A nanobody against the bacterial UPF0235 protein NCTC10437_02695

An aspartate sat on a strand near the N terminus of the target, the bacterial UPF0235 protein NCTC10437_02695. It brought a negative charge to a site that also included hydrophobic side chains, a short loop between strands and the end of a helix. We can explore that site through a ranked series of variants of a 117-residue nanobody. All structures and outcomes were computed, and none was tested by experiment.

The target sequence was: MADIISVRVKPGSRKGPLVETSADGELTIYVREPAVDGKANAAVIRLLAEHLGVPRSRIELAAGASSRLKRFRVT

The starting nanobody was: QLQLVESGGGLVQAGGSMRLSCAASGSTFSLYYGWHRQAPGKQRELVAAIFIDATYYDDSVKGRFTISRDNTKNTVYLQMNSLKVEDTAVYYCARKVDGAAPEWDYWGQGTQVTVSS

Modelled complex:
Amino acid sequence: MADIISVRVKPGSRKGPLVETSADGELTIYVREPAVDGKANAAVIRLLAEHLGVPRSRIELAAGASSRLKRFRVT
Amino acid sequence: QLQLVESGGGLVQAGGSMRLSCAASGSTFSLYYGWHRQAPGKQRELVAAIFIDATYYDDSVKGRFTISRDNTKNTVYLQMNSLKVEDTAVYYCARKVDGAAPEWDYWGQGTQVTVSS
Repeated sequence: MADIISVRVKPGSRKGPLVETSADGELTIYVREPAVDGKANAAVIRLLAEHLGVPRSRIELAAGASSRLKRFRVT
Repeated sequence: QLQLVESGGGLVQAGGSMRLSCAASGSTFSLYYGWHRQAPGKQRELVAAIFIDATYYDDSVKGRFTISRDNTKNTVYLQMNSLKVEDTAVYYCARKVDGAAPEWDYWGQGTQVTVSS
């Protein structure tokens, strides 16, 4: 059984590392890493796992690999 | 098999308080819950939701109702204070898999809340 989380990624941000949840449940994740060669994606997964309190192995990028709007599957 | 079981409903006087519980079985991790209600002759309406760590409330219940979650018990609560006769309804717990989807995937059987004047 897996839930799907929609995440807006803000790469290359001095605000990072930071996770914000909006009033309607969308996540915005700020990372200092640039949107280059998957660096931002790796940082986003680490922060998401920490925020949810689950191991990284339970988090899978389901859509938006090259997009700032990403969808993750969490098992 | 995920199941949602509501409890805690009953009869209460206007101005009173009541806490509803929704126990989720068969799942170890669920992010998106909502409490809905349906009064006689009316459409079901979303009353409160908890999406990860963000909460939503309908304007008619803001400041009176509080949704919360205890992940160690797989239970979601609705604390209802300052109850009004207009809050009389069957209350349903619901869950969605995808927070971005408009539809709710799983529903409880409902628990009756009756507020008497």

In the starting model, the binder's CDR3 lay along the target's first strand, with Arg95 forming a salt bridge to that aspartate, Asp3. Binder Val97 paired its backbone with target Ile4, and binder Asp98 formed a salt bridge to target Arg71. CDR1 reached from the same strand to target Leu52 and Val54, while CDR2 covered the stretch from target Thr21 to Leu27. Each trial changed the binder and was compared with the baseline, the best design up to that point.

In trial 1, G99L appeared to impair predicted binding. Gly99, in CDR3, had only grazed target Ile4, and the leucine variant could not be placed reliably on the target. A bulky side chain may have been hard to fit beside the strand, though there were no dependable contacts to confirm that. The baseline stayed as it was.

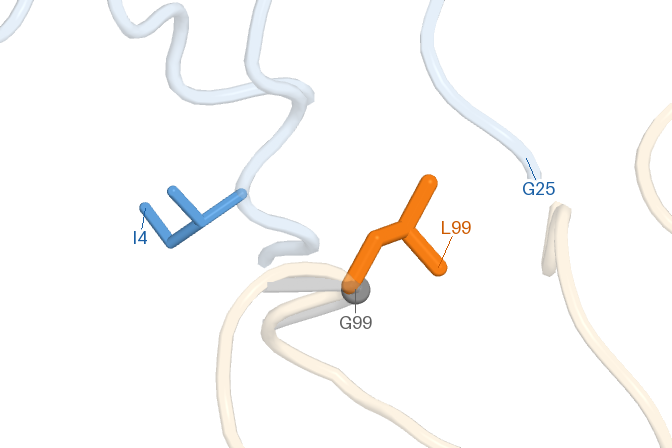
G99L is shown beside target Ile4 and Gly25, with the old side chain in gray, the new one in orange and target residues in blue. Each close-up shows one of several predicted models, with close polar atoms joined by dashes; the text goes by what most predictions agree on, which may be fewer bonds.

In trial 2, F51H seemed to leave modeled complex formation about where it was in the baseline. Phe51, in CDR2, had rested against target Gly25, whereas histidine only brushed Asp24 and Gly25. Binder Tyr32 also lost its packing against target Asp3, and binder Ala54 against target Ala23. Another flat ring was apparently tolerable in this setting, but phenylalanine was retained.

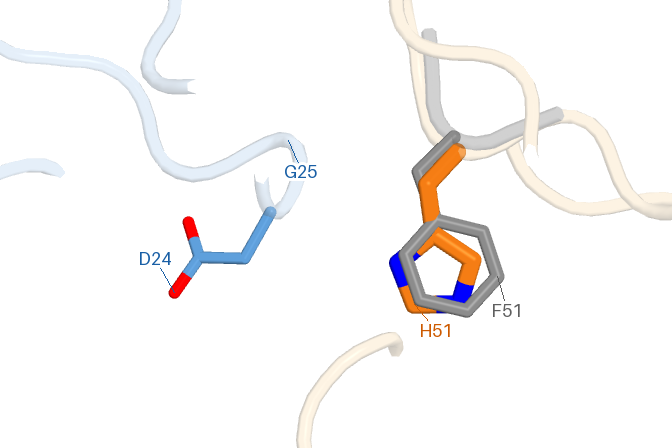
F51H is shown near target Asp24 and Gly25.

Trial 3 assessed S30G, and the computed verdict was beneficial. Serine and glycine at this CDR1 position both made only glancing contact with target Asp3, while binder Phe29 and Ala54 lost their packing against target Val54 and Ala23, respectively. The contacts did not explain the gain. S30G was carried forward into the new baseline.

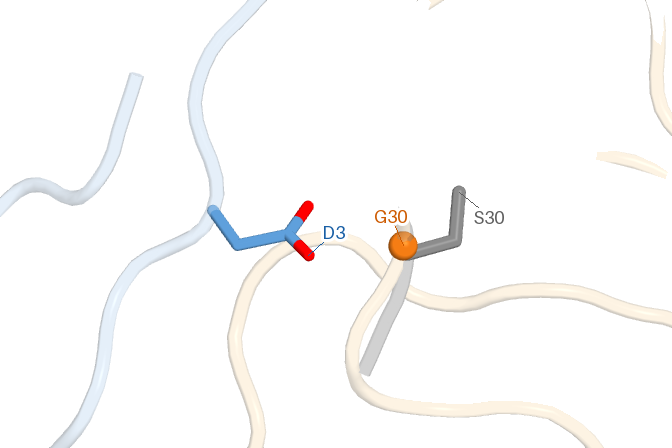
S30G is shown next to target Asp3.

In trial 4, G30Y/G99S beat the baseline on predicted affinity by a wide margin. Binder Tyr30 lay against target Met1, whose flexible, sulfur-containing side chain suits an aromatic ring. Binder Ser99 kept the backbone hydrogen bond that Gly99 had by then formed with target Ile4, and it also nestled against target Gly25 and hydrogen-bonded to its backbone.

The neighbors shifted too. Binder Tyr32 traded its hydrogen bond to the backbone of target Ile4 for one to the backbone of Ala23 and settled against Gly25, and binder Phe51 replaced Ile52 against target Ile5. Because the substitutions arrived together, neither could take the credit alone. Both entered the baseline.

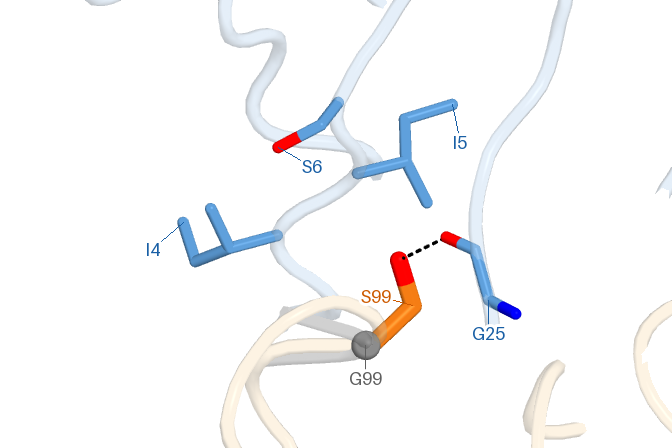
G99S is shown with target Ile4, Ile5, Ser6 and Gly25.

In trial 5, Y32V appeared to impair predicted binding severely. Tyr32, in CDR1, had reached the target's short loop, hydrogen-bonding to the backbone of Ala23 and leaning on Asp24 and Gly25. Valine held no stable contact with the target, and binder Ile52 and Ala54 lost some packing as well. Valine probably lacked both the reach and the hydroxyl needed to engage that loop, and tyrosine stayed.

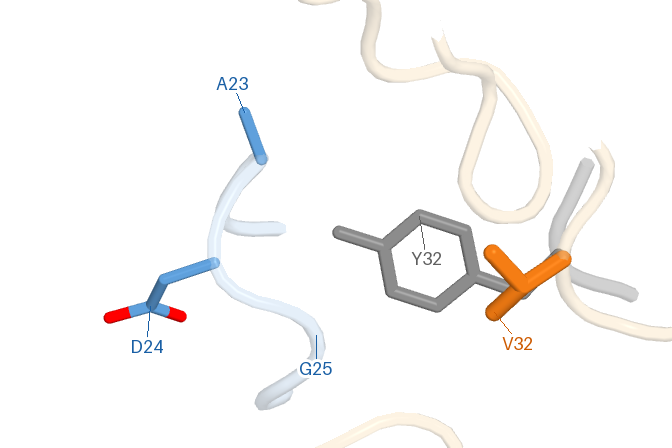
Y32V is shown beside target Ala23, Asp24 and Gly25.

In trial 6, F29I seemed to strongly disfavor modeled complex formation relative to the baseline. The ring of Phe29, in CDR1, had rested on target Val54, just past the helix, but isoleucine merely skimmed that residue and its surroundings. Binder Tyr32 swung from target Ala23 and Gly25 back to Ile4, and binder Phe51 lost target Ile5. Hydrophobic character alone seemed insufficient, perhaps because the ring also helped to seat CDR1. Phenylalanine was kept.

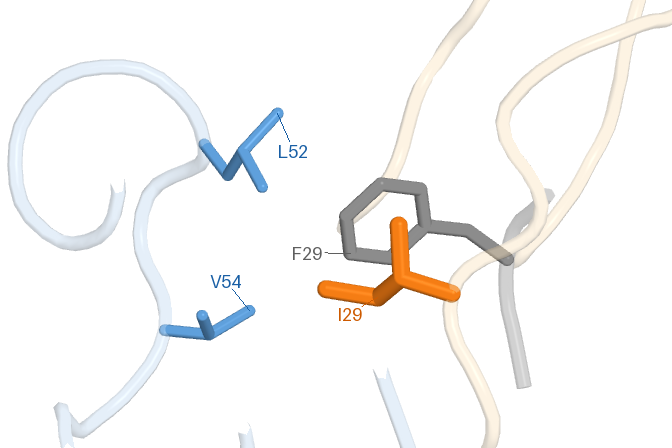
F29I is shown with target Leu52 and Val54.

Trial 7 assessed S99T, and the prediction came out favorable. Threonine preserved serine's backbone pairing with target Ile4 and its hydrogen bond and packing with Gly25. It added a further hydrogen bond to the Ile4 backbone and made contact with target Ile5. The likely lesson was that one extra methyl group could meet a hydrophobic neighbor while the hydroxyl went on serving the target's backbone. Thr99 joined Tyr30 in the baseline.

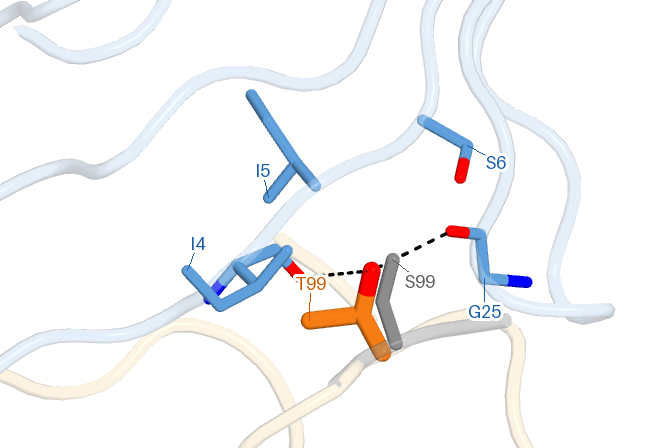
S99T is shown among target Ile4, Ile5, Ser6 and Gly25.

In trial 8, A54N lost heavily to the baseline on predicted affinity. Ala54, in CDR2, had fitted against target Thr21, Ser22 and Ala23. Asparagine exchanged that fit for a hydrogen bond to the Thr21 backbone, and binder Phe29, Ile52 and Thr99 each gave up some packing. The new bond apparently could not repay a disturbance that spread across the interface, and alanine remained.

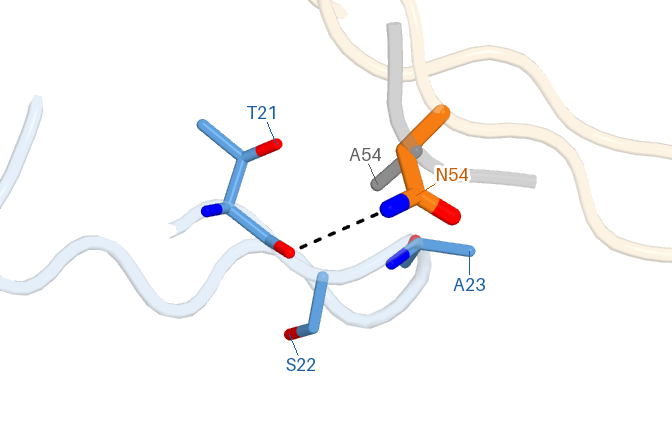
A54N is shown beside target Thr21, Ser22 and Ala23.

In trial 9, Y30D appeared to weaken predicted binding. The binder lost the tyrosine's contact with target Met1, and the new aspartate sat at the fringe of target Asp3. Lost packing was a plausible cause, possibly compounded by neighboring negative charges. This single substitution suggested that Tyr30 was useful in its own right, and the baseline kept it.

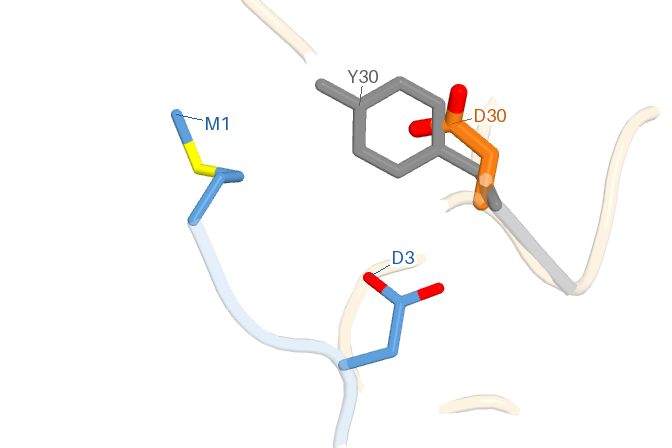
Y30D is shown with target Met1 and Asp3.

In trial 10, I52V seemed to disfavor modeled complex formation compared with the baseline. Binder Ile52, in CDR2, had spanned from Thr21 and Leu27 on the target's strands to His51 and Leu52 on its helix. Valine, one carbon shorter, held only the helix side. That carbon was probably what let the side chain bridge the gap, and isoleucine was retained.

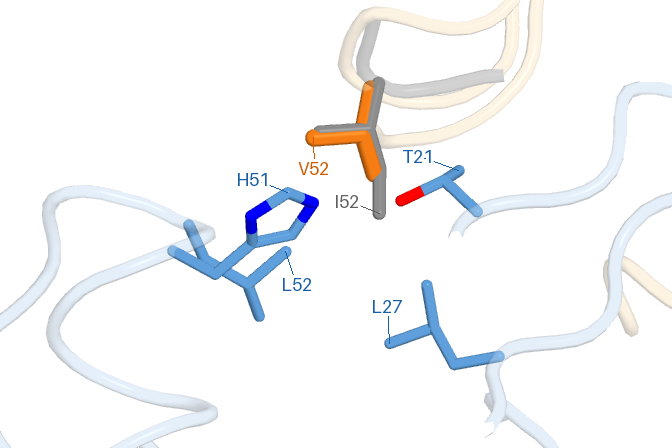
I52V is shown among target Thr21, Leu27, His51 and Leu52.

Trial 11 assessed R95W, and the computed verdict was detrimental. Tryptophan lay against target Met1 and Asp3 and even hydrogen-bonded to Asp3, but it gave up the salt bridge made by binder Arg95. A positive charge seemed to suit that carboxylate better than a large neutral ring did. The baseline was unchanged.

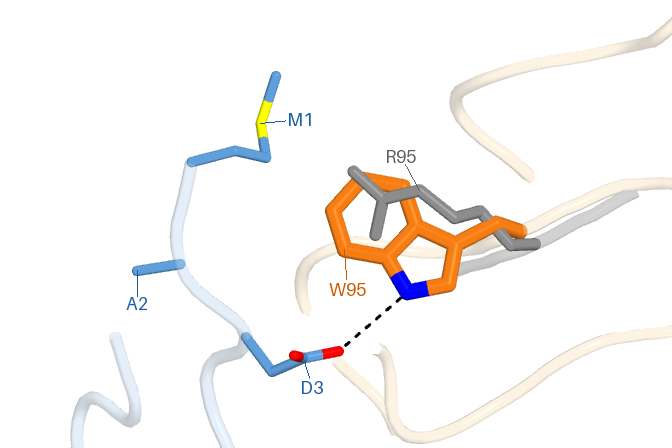
R95W is shown near target Met1, Ala2 and Asp3.

In trial 12, F51N fell far behind the baseline on predicted affinity. By this stage binder Phe51 was touching target Ile5, Thr21, Gly25, Glu26 and Leu27, and the asparagine variant yielded no trustworthy arrangement of the complex. A small polar amide presumably could not cover this partly hydrophobic surface. Histidine's earlier tie was consistent with a preference for a ring, although it came in a design where this position touched less of the target. Phenylalanine stayed.

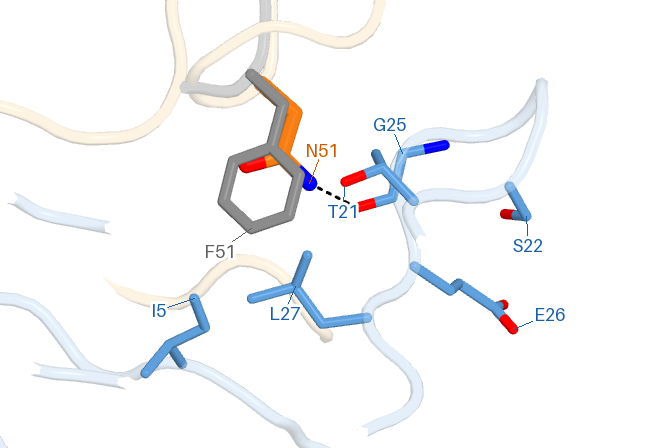
F51N is shown with target Ile5, Thr21, Ser22, Gly25, Glu26 and Leu27.

In trial 13, L31D appeared to impair predicted binding. Leu31, in CDR1, had hydrogen-bonded to target Asp3 through its own backbone and also rested against it. The substitution put a negative charge close to that carboxylate, so repulsion probably replaced a favorable contact. Leucine was kept.

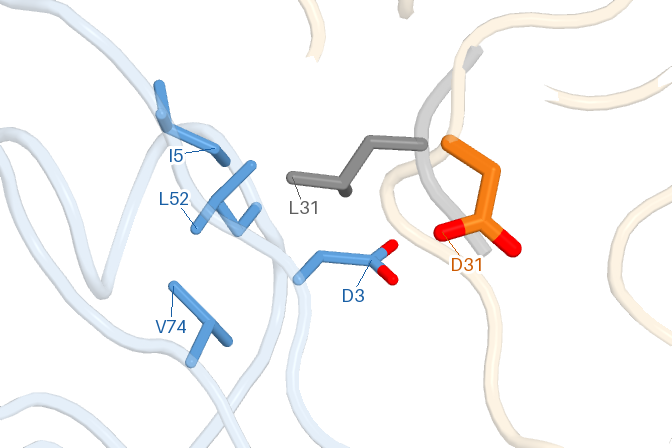
L31D is shown with target Asp3, Ile5, Leu52 and Val74.

In trial 14, Y32F/T99L seemed to make modeled complex formation much less favorable than in the baseline. Each substitution removed a hydroxyl from a binder residue that had bonded to the target's backbone, Tyr32 at Ala23 and Thr99 at Ile4 and Gly25. The variant's placement was too uncertain to read new contacts. Leucine at position 99 had already fared poorly alone, but the blame here could not be divided, and neither change was adopted.

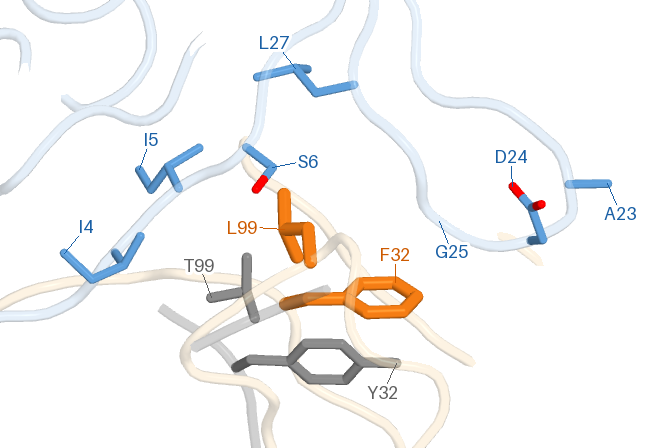
Y32F/T99L is shown with target Ile4, Ile5, Ser6, Ala23, Asp24, Gly25 and Leu27.

Trial 15 assessed F29Y/I52W, and the prediction was strongly unfavorable. Binder Tyr29 touched target Leu52 and Val54 and hydrogen-bonded to the backbones of Leu52 and Gly53. Binder Trp52 kept target His51 and Leu52 but, like valine before it, lost Thr21 and Leu27. Position 52 may therefore have depended on shape more than size, although neither substitution was tried alone. The baseline stood.

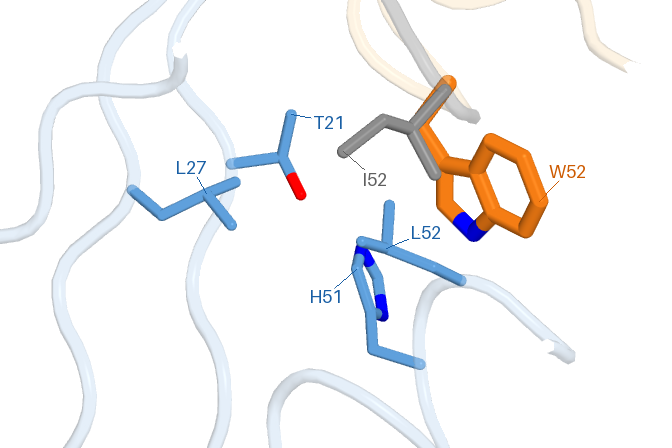
I52W is shown among target Thr21, Leu27, His51 and Leu52.

In trial 16, Y30R/A54F lost to the baseline on predicted affinity by a large margin. Binder Arg30 still lay against target Met1 and added a hydrogen bond to its backbone. Binder Phe54 spread over target Thr21, Ala23, Asp24 and Gly25, while binder Tyr32 lost its hold on Ala23 and Gly25 and binder Phe51 lost Thr21. The new ring may have crowded Tyr32 off the loop, but a cost from the arginine could not be excluded. Neither substitution was kept.

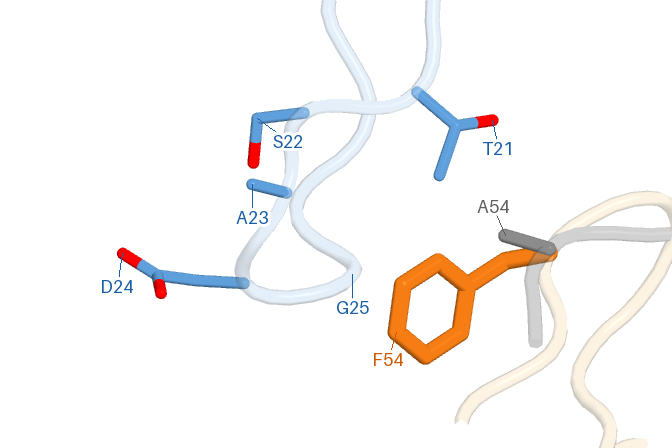
A54F is shown beside target Thr21, Ser22, Ala23, Asp24 and Gly25.

The best design overall was the one from trial 7, which differed from the start by S30Y/G99T. It ranked far above the start in predicted binding, and its interface was modeled with confidence.

Its sequence was: QLQLVESGGGLVQAGGSMRLSCAASGSTFYLYYGWHRQAPGKQRELVAAIFIDATYYDDSVKGRFTISRDNTKNTVYLQMNSLKVEDTAVYYCARKVDTAAPEWDYWGQGTQVTVSS

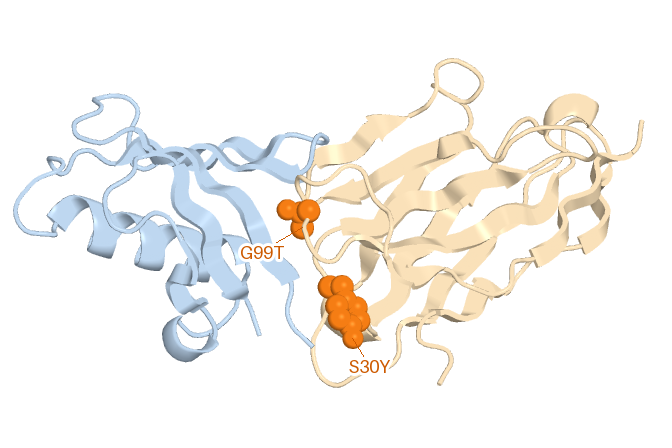
The whole final complex is shown with the target in pale blue, the binder in pale orange and the S30Y/G99T side chains as orange spheres.

So what did this target want from a binder? Around target Asp3, the predictions favored a positive partner in binder Arg95 and an uncharged neighbor in Leu31, with the ring of Tyr30 against target Met1. Along target Ile4 and Ile5, they favored a small hydroxyl-bearing residue at binder position 99, with threonine the best of those tried. The backbone pairing of binder Val97 and the salt bridge from binder Asp98 to target Arg71 were present in both the starting and final designs, but those positions were never varied.

At the target's short loop and its flanking strands, the predictions favored tyrosine at binder position 32, an aromatic ring at 51 and a compact alanine at 54. Toward the helix, they favored isoleucine at binder position 52 and phenylalanine at 29. They argued against negative charge near target Asp3, against bulk at binder positions 54 and 99, and against giving up close packing or a salt bridge for a new hydrogen bond.